Engineer: The target is a MarR family transcriptional regulator from Halococcus, and the binder is a 92-residue minibinder.

Target sequence: MSDVVELGVSLLANLDDDELDLATAIDRLETVTSDPHTTRTILDTAEKRGIIERADGRIRVRSGGFVRFERDVVTREGEFTCRRCGASITTGYFVQFDAGEHGPFGSSCIRKVIGRR

Starting binder: NKEKEERELEKGKDVIDLAFIQSAAYYGSDVKKRVEFLRNLVKNPDKISDEEIKEKLGFSDFSLKRFKGRKPILAKFRDELLKHLDEIEAAN

Structure prediction before any mutation:
């Protein structure tokens, strides 16, 4: 609940993008939560804290942080379902935030969630 | 029963609020067109293709799948959500 909100805010604070459309931002947040109320709460909290600015269907990320793949992403072997695409995977990728760990993802999906090209 | 319906209606309103935000990807700041699209989506969901929903709300396939799972709530509270859209338009 508050842990999920903090995780979503951490995701926004650490995106590689300076600016992105709100639809893309919400798509990434939906890997954190399927609850539309929680998604709204994440956006409102991030804006209140000055992490993002919203204008005309876009957001600008005001945080100086970003995910460093080799430092902030760990892998684990197992049986997982990718949180973004729903595929069955045997190598799960997890991004580490101060607020907690977010994953699992396939390797291509985690790059899309954190804004890596 | 009554508390459950109130929670479901609130969820429906949250879905509409998010969709209004997401519609800015296609329509920009044009509040009237964004609300008109969402009114049509609520009134006549069978007349709007998956491709149009993706385009107008800026959805990935992932987000579209989630949105389609929310459609029963939108249908259940159609009239209440159309009123909510009137409120969104007046406020923006």
């Amino acid at each position: 609940m508050s842990d999920v909100v903090e995780l979503g805010v951490s995701l926004l604070a650490n995106l590689d993008d300076d600016e992105l459309d709100l639809a893309t931002a919400i798509d990434r947040l939906e890997t954190v939560t399927s609850d539309p109320h929680t998604t709204r709460t994440i956006l409102d909290t991030a804006e209140k804290r000055g992490i993002i600015e919203r204008a005309d269907g876009r957001i600008r990320v005001r945080s100086g942080g970003f995910v460093r793949f080799e430092r902030d992403v760990v892998t684990r072997e197992g049986e997982f379902t990718c949180r973004r695409c729903g595929a069955s995977i045997t190598t799960g990728y997890f991004v580490q935030f101060d607020a907690g760990e977010h994953g699992p993802f396939g390797s291509s999906c985690i790059r899309k969630v954190i804004g890596r090209r | 029963n009554k508390e459950k319906e109130e929670r479901e209606l609130e969820k429906g309103k949250d879905v509409i609020d998010l969709a209004f935000i997401q519609s800015a990807a296609y329509y920009g700041s044009d509040v009237k067109k964004r609300v008109e699209f969402l009114r049509n989506l609520v009134k006549n969901p069978d007349k709007i293709s998956d491709e149009e929903i993706k385009e107008k709300l800026g959805f990935s396939d992932f987000s579209l799948k989630r949105f389609k799972g929310r459609k029963p709530i939108l249908a259940k509270f159609r009239d209440e959500l159309l009123k909510h859209l009137d409120e969104i338009e007046a406020a923006n």

What does the site look like?

Analyst: It is mostly helical. The target offers hydrophobic surface at Leu22, Ala23, Ile26 and Pro36, acidic side chains at Asp27 and Glu30, and basic ones at Arg40, Arg54 and Arg84. The binder faces it mainly with helices 1 and 4 and the loop before helix 4. All structures and changes in binding here are computed predictions, with nothing measured in the lab.

Engineer: With the starting binder as the baseline, what does R66Y in helix 4 do?

Analyst: It ranks far lower. The binder's Arg66 hydrogen-bonds to the backbone of target Glu30 and Thr33 and rests against Glu30 and Ser34. With tyrosine there is no reliable binding arrangement, perhaps because a rigid ring fits poorly where a flexible chain lay.

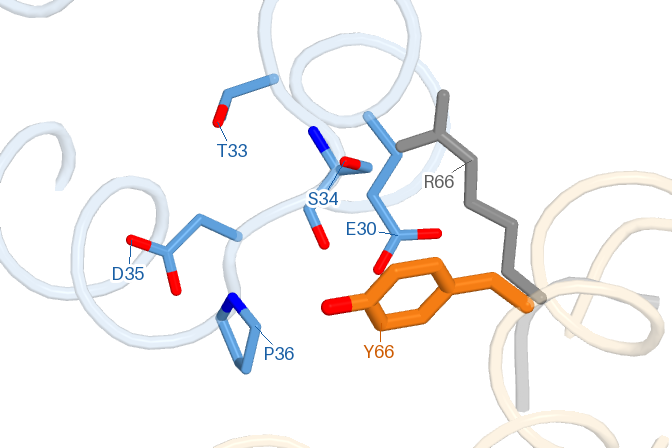
R66Y is overlaid on the baseline pose near target Glu30, Thr33 and Ser34, with the old side chain gray, the new one orange and target residues blue. The close-ups each come from a single predicted structure, whose polar contacts are dashed; the text follows the consensus of the predictions, so the two can differ.

Engineer: What about S60A, in the loop before that helix?

Analyst: A large predicted loss. The binder's Ser60 hydrogen-bonds to target Asp27, and the mutant cannot be placed with confidence. Alanine removes only the hydroxyl, which suggests that this small polar contact helps anchor the loop.

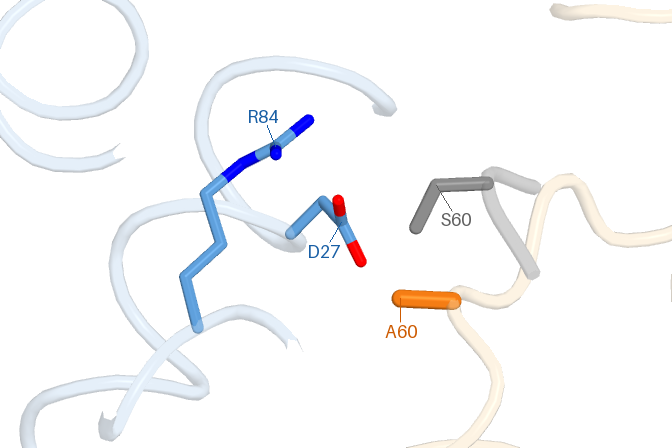
S60A is shown beside target Asp27 and Arg84.

Engineer: How does I21V/Q22W/A24N/S60K fare?

Analyst: It ranks far below the baseline. Binder Ile21 and Gln22 originally lie against target Leu22 and Ile26, while Ala24 grazes target Gly57. The mutant has no dependable pose. Losing Ser60 could be enough, but the mutations cannot be separated.

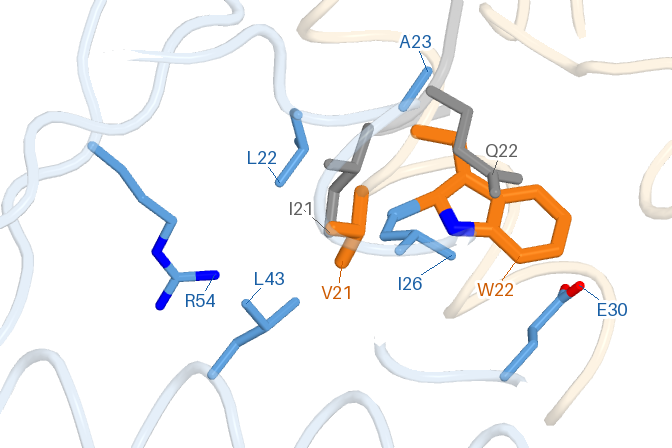
Q22W and I21V are shown near target Leu22, Ala23 and Ile26.

Engineer: And R70T, in helix 4?

Analyst: The predicted effect is strongly negative. Binder Arg70 makes a salt bridge with target Glu30 and a hydrogen bond to the Ser34 backbone. With the much shorter threonine the docking becomes uncertain, so this baseline may depend on arginine's reach.

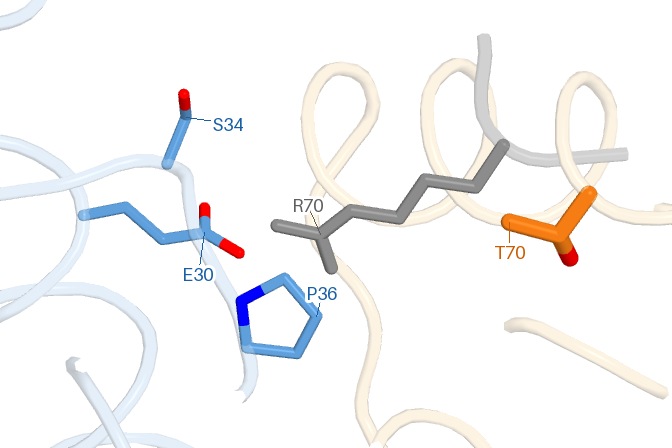
R70T is shown with target Glu30, Ser34 and Pro36.

Engineer: What happens with K11R/S29T/S60G/F62G?

Analyst: It is expected to hurt badly. In the baseline, Lys11 meets target Pro36, Ser29 skims target Asp56, and Phe62 covers target Glu30, Thr31 and Arg84. No convincing complex emerges for the mutant. The glycines remove both that ring and the Ser60 hydroxyl, and may also loosen the backbone.

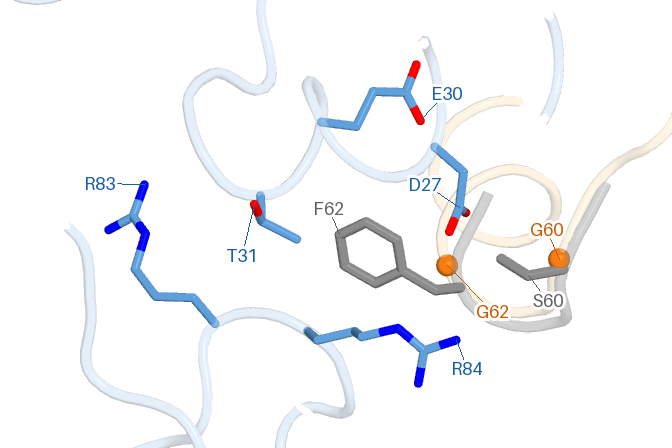
F62G and S60G are overlaid on the baseline pose near target Asp27, Glu30 and Arg84.

Engineer: What does I21E do in helix 1?

Analyst: It ranks far higher and becomes the baseline. The binder's Glu21 keeps isoleucine's packing against target Leu22 and adds a salt bridge with target Arg54. Glutamate probably suits this spot because its carbon stem can cover the leucine while its tip reaches the charge. Binder Gln22 and Ala24 also gain packing against target Leu22 and Asp56 respectively, while Arg66 loses its contact with target Ser34.

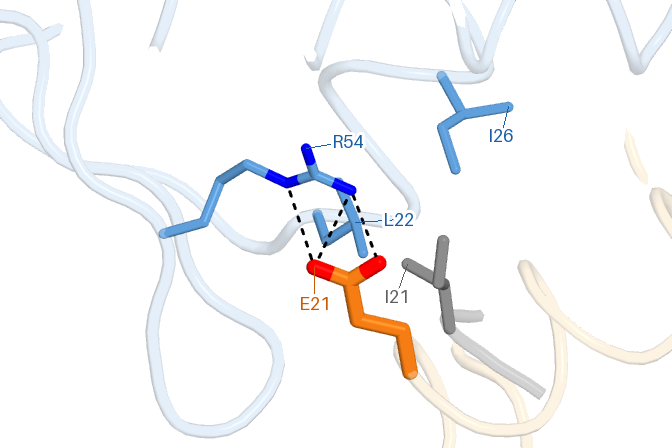
I21E is shown with target Leu22, Ile26 and Arg54.

Engineer: With Glu21 in place, how about R7K/Q22P/A25I/S63Q?

Analyst: A large predicted loss, with no trustworthy pose. Binder Gln22 normally contacts target Leu22, Ala23 and Ile26, and Ser63 hydrogen-bonds to target Asp27, while Arg7 and Ala25 make little or no contact. Proline may disrupt helix 1, though its effect is not isolated.

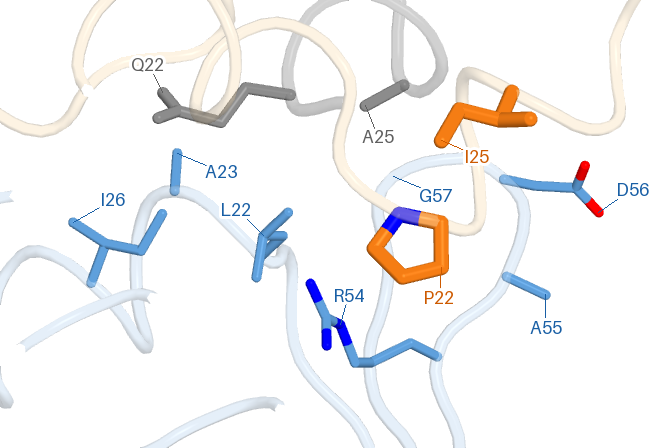
Q22P and A25I are overlaid on the baseline pose near target Leu22, Ile26 and Asp56.

Engineer: And Q22L alone?

Analyst: It ranks about the same, so the baseline stays. The binder's new leucine touches target Leu22, Ala23 and Ile26 just as glutamine does, while binder Leu18 loses contact with Ile26. A more hydrophobic side chain here brings no evident advantage.

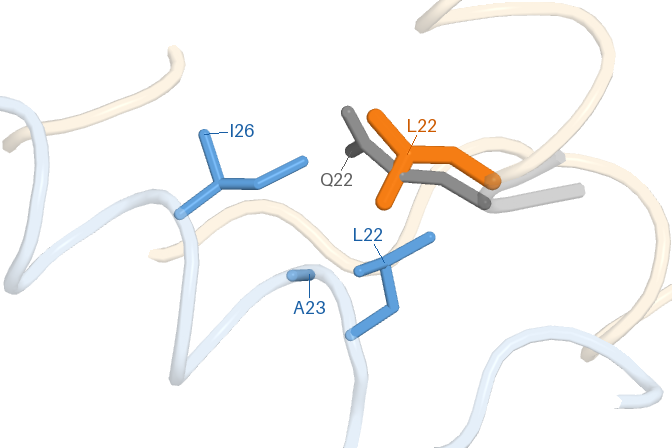
Q22L is shown against target Leu22, Ala23 and Ile26.

Engineer: What is predicted for R70H?

Analyst: Essentially no change, and it is not kept. Histidine gives up arginine's bonds to target Glu30 and Ser34 and leans on Pro36 instead. Ring packing may compensate in a way threonine cannot, or the baseline with Glu21 may simply be more tolerant.

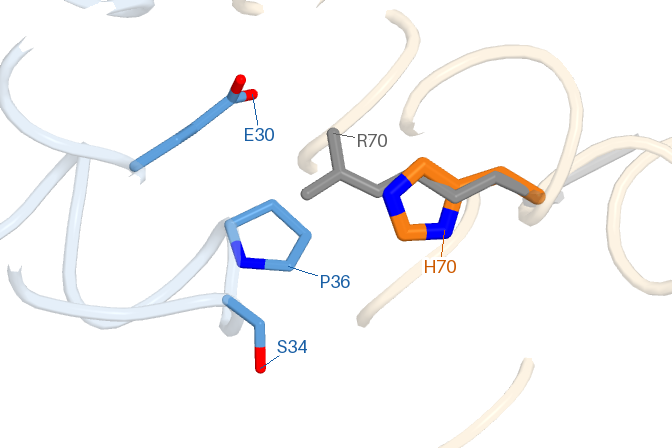
R70H is shown near target Glu30, Ser34 and Pro36.

Engineer: How does F62R/S63T compare?

Analyst: It ranks level with the baseline, which stands. Where phenylalanine rests on target Glu30 and Arg84, binder Arg62 forms salt bridges with Asp27 and Glu30, still touches Arg84 and hydrogen-bonds to its backbone. Thr63 preserves serine's bond to target Asp27, and a salt bridge to Glu30 passes from binder Arg70 to Arg66. The added polar contacts yield no net predicted gain.

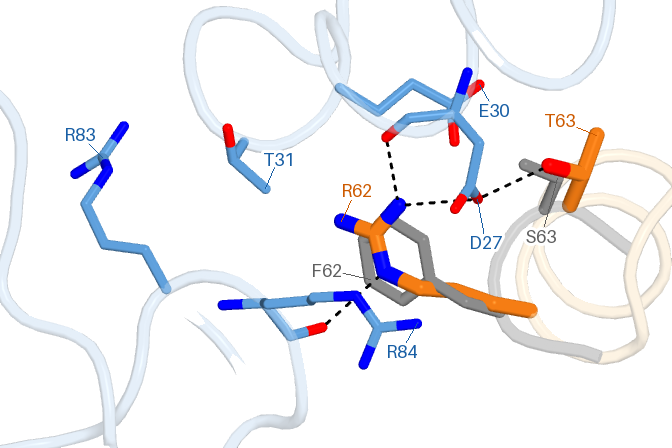
F62R and S63T are shown with target Asp27, Glu30 and Arg84.

Engineer: What about D17I/S60A/F62W/R70L?

Analyst: It ranks far lower, and its placement is unresolved. The mutations remove groups that bond to the target: Asp17 to Arg40, Ser60 to Asp27, and Arg70 to Glu30 and Ser34. They also enlarge the ring facing target Arg84. S60A is damaging alone in the starting binder, making it a plausible cause.

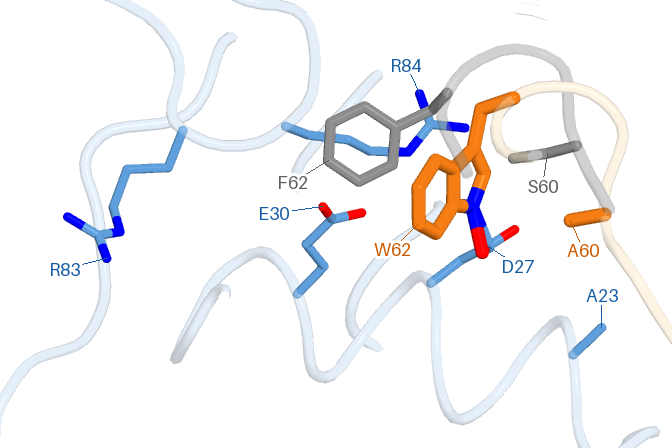
F62W and S60A are shown near target Asp27, Glu30 and Arg84.

Engineer: And D17E/A25G/F62L/R70Q?

Analyst: The predicted effect is neutral, and nothing carries forward. Binder Glu17 touches target Arg40 without the salt bridge, Gly25 stays marginal, and Leu62 keeps contact with target Arg84 but not Glu30. Gln70 has no steady partner. A new salt bridge from binder Arg66 to target Glu30 may offset these losses.

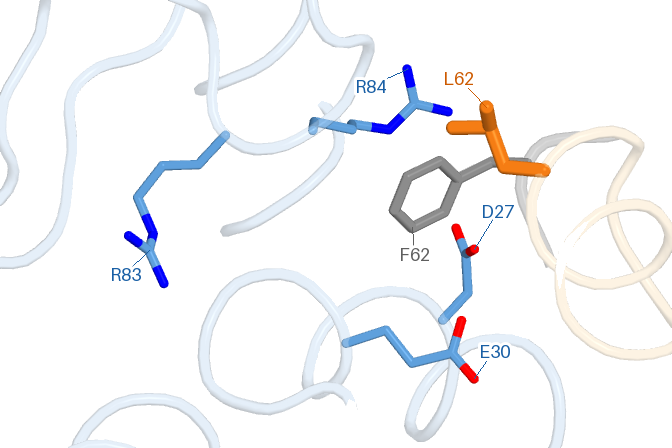
F62L is shown beside target Glu30 and Arg84.

Engineer: Where does F62Y/R66M rank?

Analyst: About even, so the baseline holds. Binder Tyr62 retains the packing against target Glu30 and Arg84 and adds Thr31. Met66 loses the hydrogen bond to the Glu30 backbone but still lies against that residue. In this setting, a flexible, uncharged chain seems adequate at position 66.

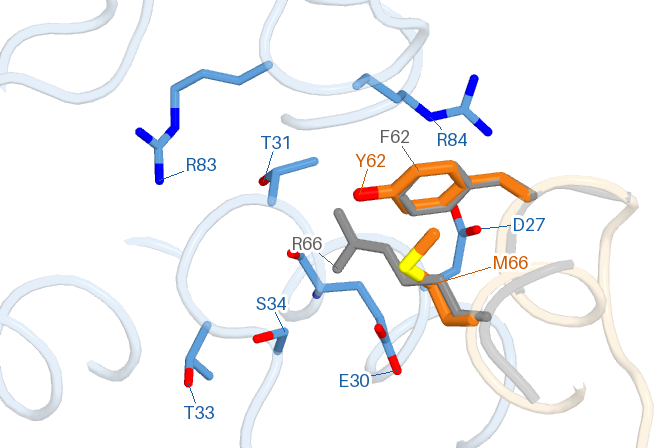
F62Y and R66M are shown with target Glu30, Thr31 and Arg84.

Engineer: What comes of Q22M/A25H/G58T/S60I?

Analyst: A large predicted loss. Binder Met22 and His25 roughly preserve the old contacts, but Thr58 loses a faint touch on target Ala23 and Ile60 cannot hydrogen-bond to Asp27. The binder shifts, separating its Leu18 from target Ile26 and its Phe62 from target Arg84, and breaking the Arg70 salt bridge. Replacing Ser60 is again a likely contributor.

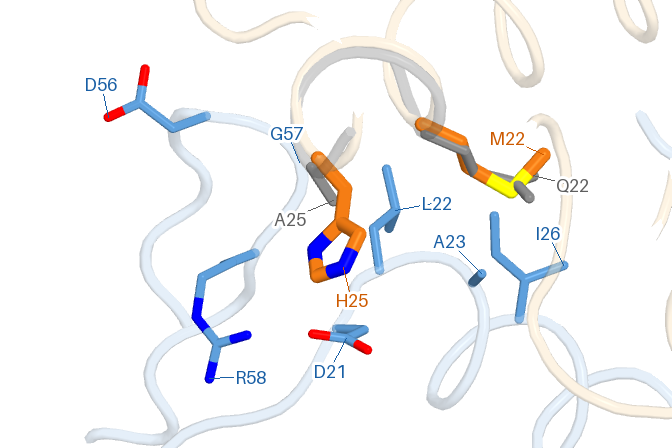
Q22M and A25H are shown near target Leu22, Ile26 and Asp56.

Engineer: How about V15I, in helix 1?

Analyst: It is expected to make little difference and is not adopted. Either side chain sits against target Pro36, so the extra carbon appears to add little. Binder Arg66 gains a salt bridge to target Glu30 without lifting the rank.

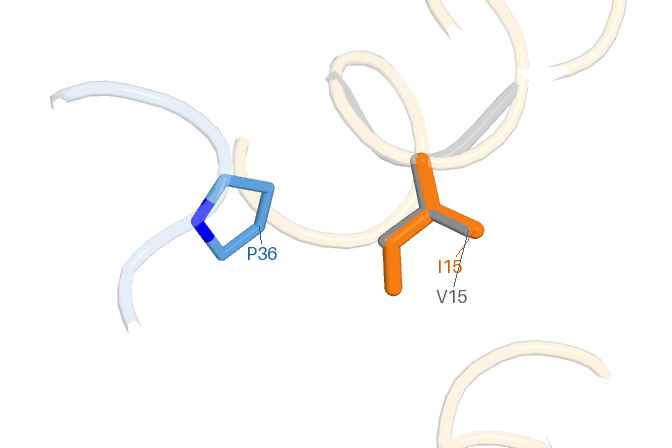
V15I is shown against target Pro36.

Engineer: And L18F/E21D/S60Q/S63P?

Analyst: The predicted effect is strongly negative, leaving no credible pose. Binder Leu18 normally nestles among target Ile26, Pro36, Thr39 and Arg40, where phenylalanine might be crowded. Aspartate at binder position 21 may fall short of target Arg54, and both serines that bond to target Asp27 are gone. Any of these could matter.

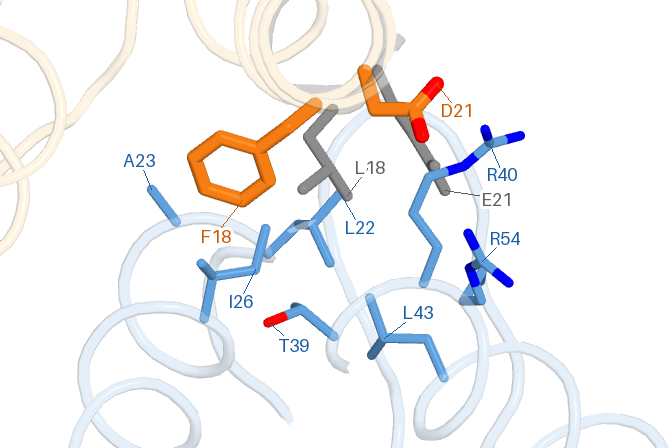
L18F and E21D are overlaid on the baseline pose near target Ile26, Arg40 and Arg54.

Engineer: What does F62R/H84Y do?

Analyst: It ranks higher, and both mutations join the baseline. Binder Arg62 trades phenylalanine's contact with target Glu30 for a salt bridge to Asp27. It also lies against target Arg84 and bonds to its backbone, despite their like charges, while binder Arg66 gains a salt bridge to Glu30. The binder's own position 84 has no steady target contact before or after. Since F62R/S63T is neutral, the contacts do not fully explain this gain.

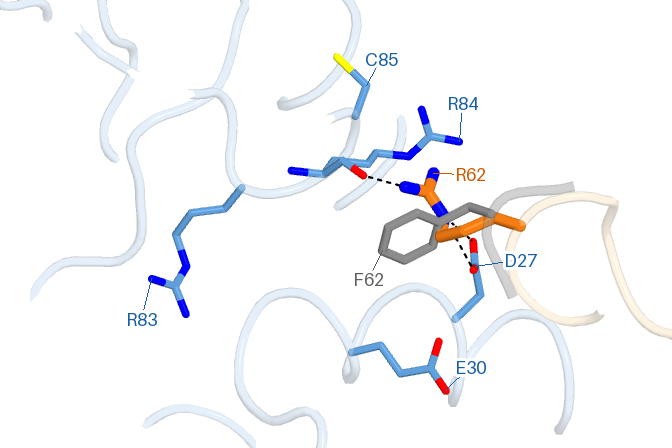
F62R is shown with target Asp27, Glu30 and Arg84.

Engineer: From there, what about G12A/Q22A/S63T/R70F?

Analyst: It is expected to help, and becomes the baseline. Binder Thr63 bonds to and packs against target Glu30, where serine bonded to Asp27. Phe70 keeps contact with target Pro36 but drops the bond to Ser34, which binder Arg66 now touches. Ala22 gives up most of glutamine's packing, and Ala12, with no steady target contact, may stabilize helix 1. No single mutation can take the credit.

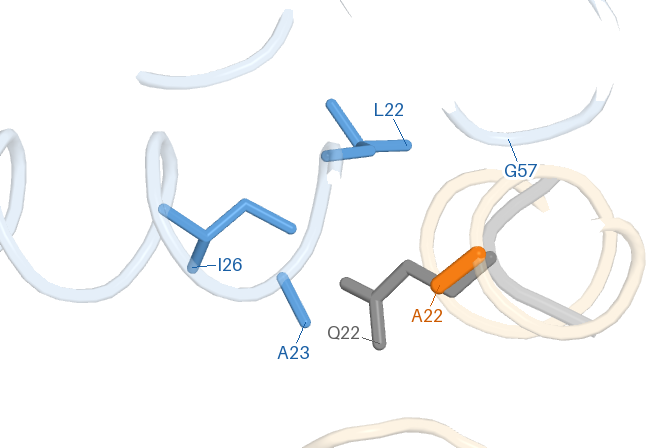
Q22A is shown near target Leu22, Ala23 and Ile26.

Engineer: How does L57Y/F59M/R62K/F70P fare?

Analyst: It ranks lower and is not kept. None of the new side chains holds a steady target contact: positions 57 and 59 leave Ala23, position 62 leaves Asp27 and Arg84, and position 70 leaves Pro36. Binder Ser60 switches from target Asp27 to Glu30, and Arg66 loses its hold on Glu30. New packing of binder Ala22 against target Leu22 apparently cannot compensate.

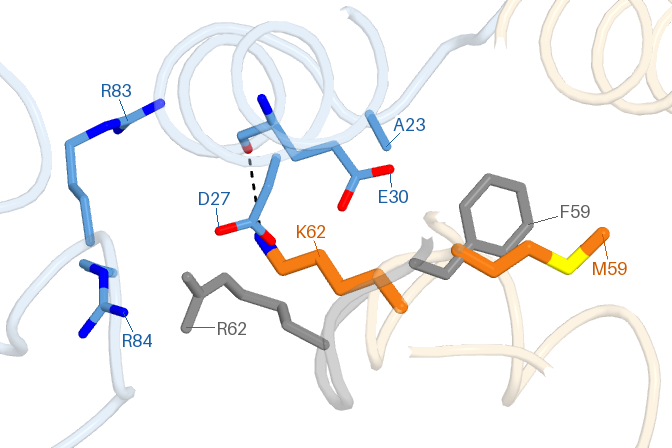
R62K and F59M are shown with target Ala23, Asp27 and Arg84.

Engineer: Which design ranks highest overall?

Analyst: The one carrying G12A/I21E/Q22A/F62R/S63T/R70F/H84Y. It ranks far above the start, with a confidently predicted interface.

Its sequence is: NKEKEERELEKAKDVIDLAFEASAAYYGSDVKKRVEFLRNLVKNPDKISDEEIKEKLGFSDRTLKRFKGFKPILAKFRDELLKYLDEIEAAN

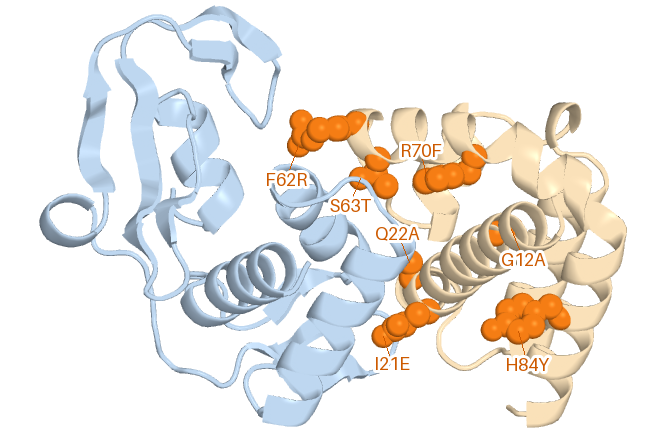
The final complex is shown with the target pale blue, the binder pale orange and side chains that differ from the start as orange spheres.

Engineer: So what does this target want from a binder?

Analyst: The predictions most clearly favor glutamate at binder position 21, spanning target Leu22 and Arg54, and serine at 60, bonding to target Asp27. Single mutations support both. Helix 1 also supplies hydrophobic Val15 and Leu18 around target Pro36, and acidic Asp14 and Asp17 beside target Arg40.

In helix 4, they favor Arg62, Thr63 and Arg66 facing the target's acidic Asp27 and Glu30, with Phe70 against Pro36. That evidence comes largely from combined mutations, and these positions accept some alternatives, as does binder position 22.

The main thing to avoid is replacing Ser60, since every mutant that does so ranks far lower. Tyrosine at 66 and threonine at 70 are large predicted losses in the starting binder, and every mutant that puts proline into an interface helix ranks lower, though always alongside other mutations.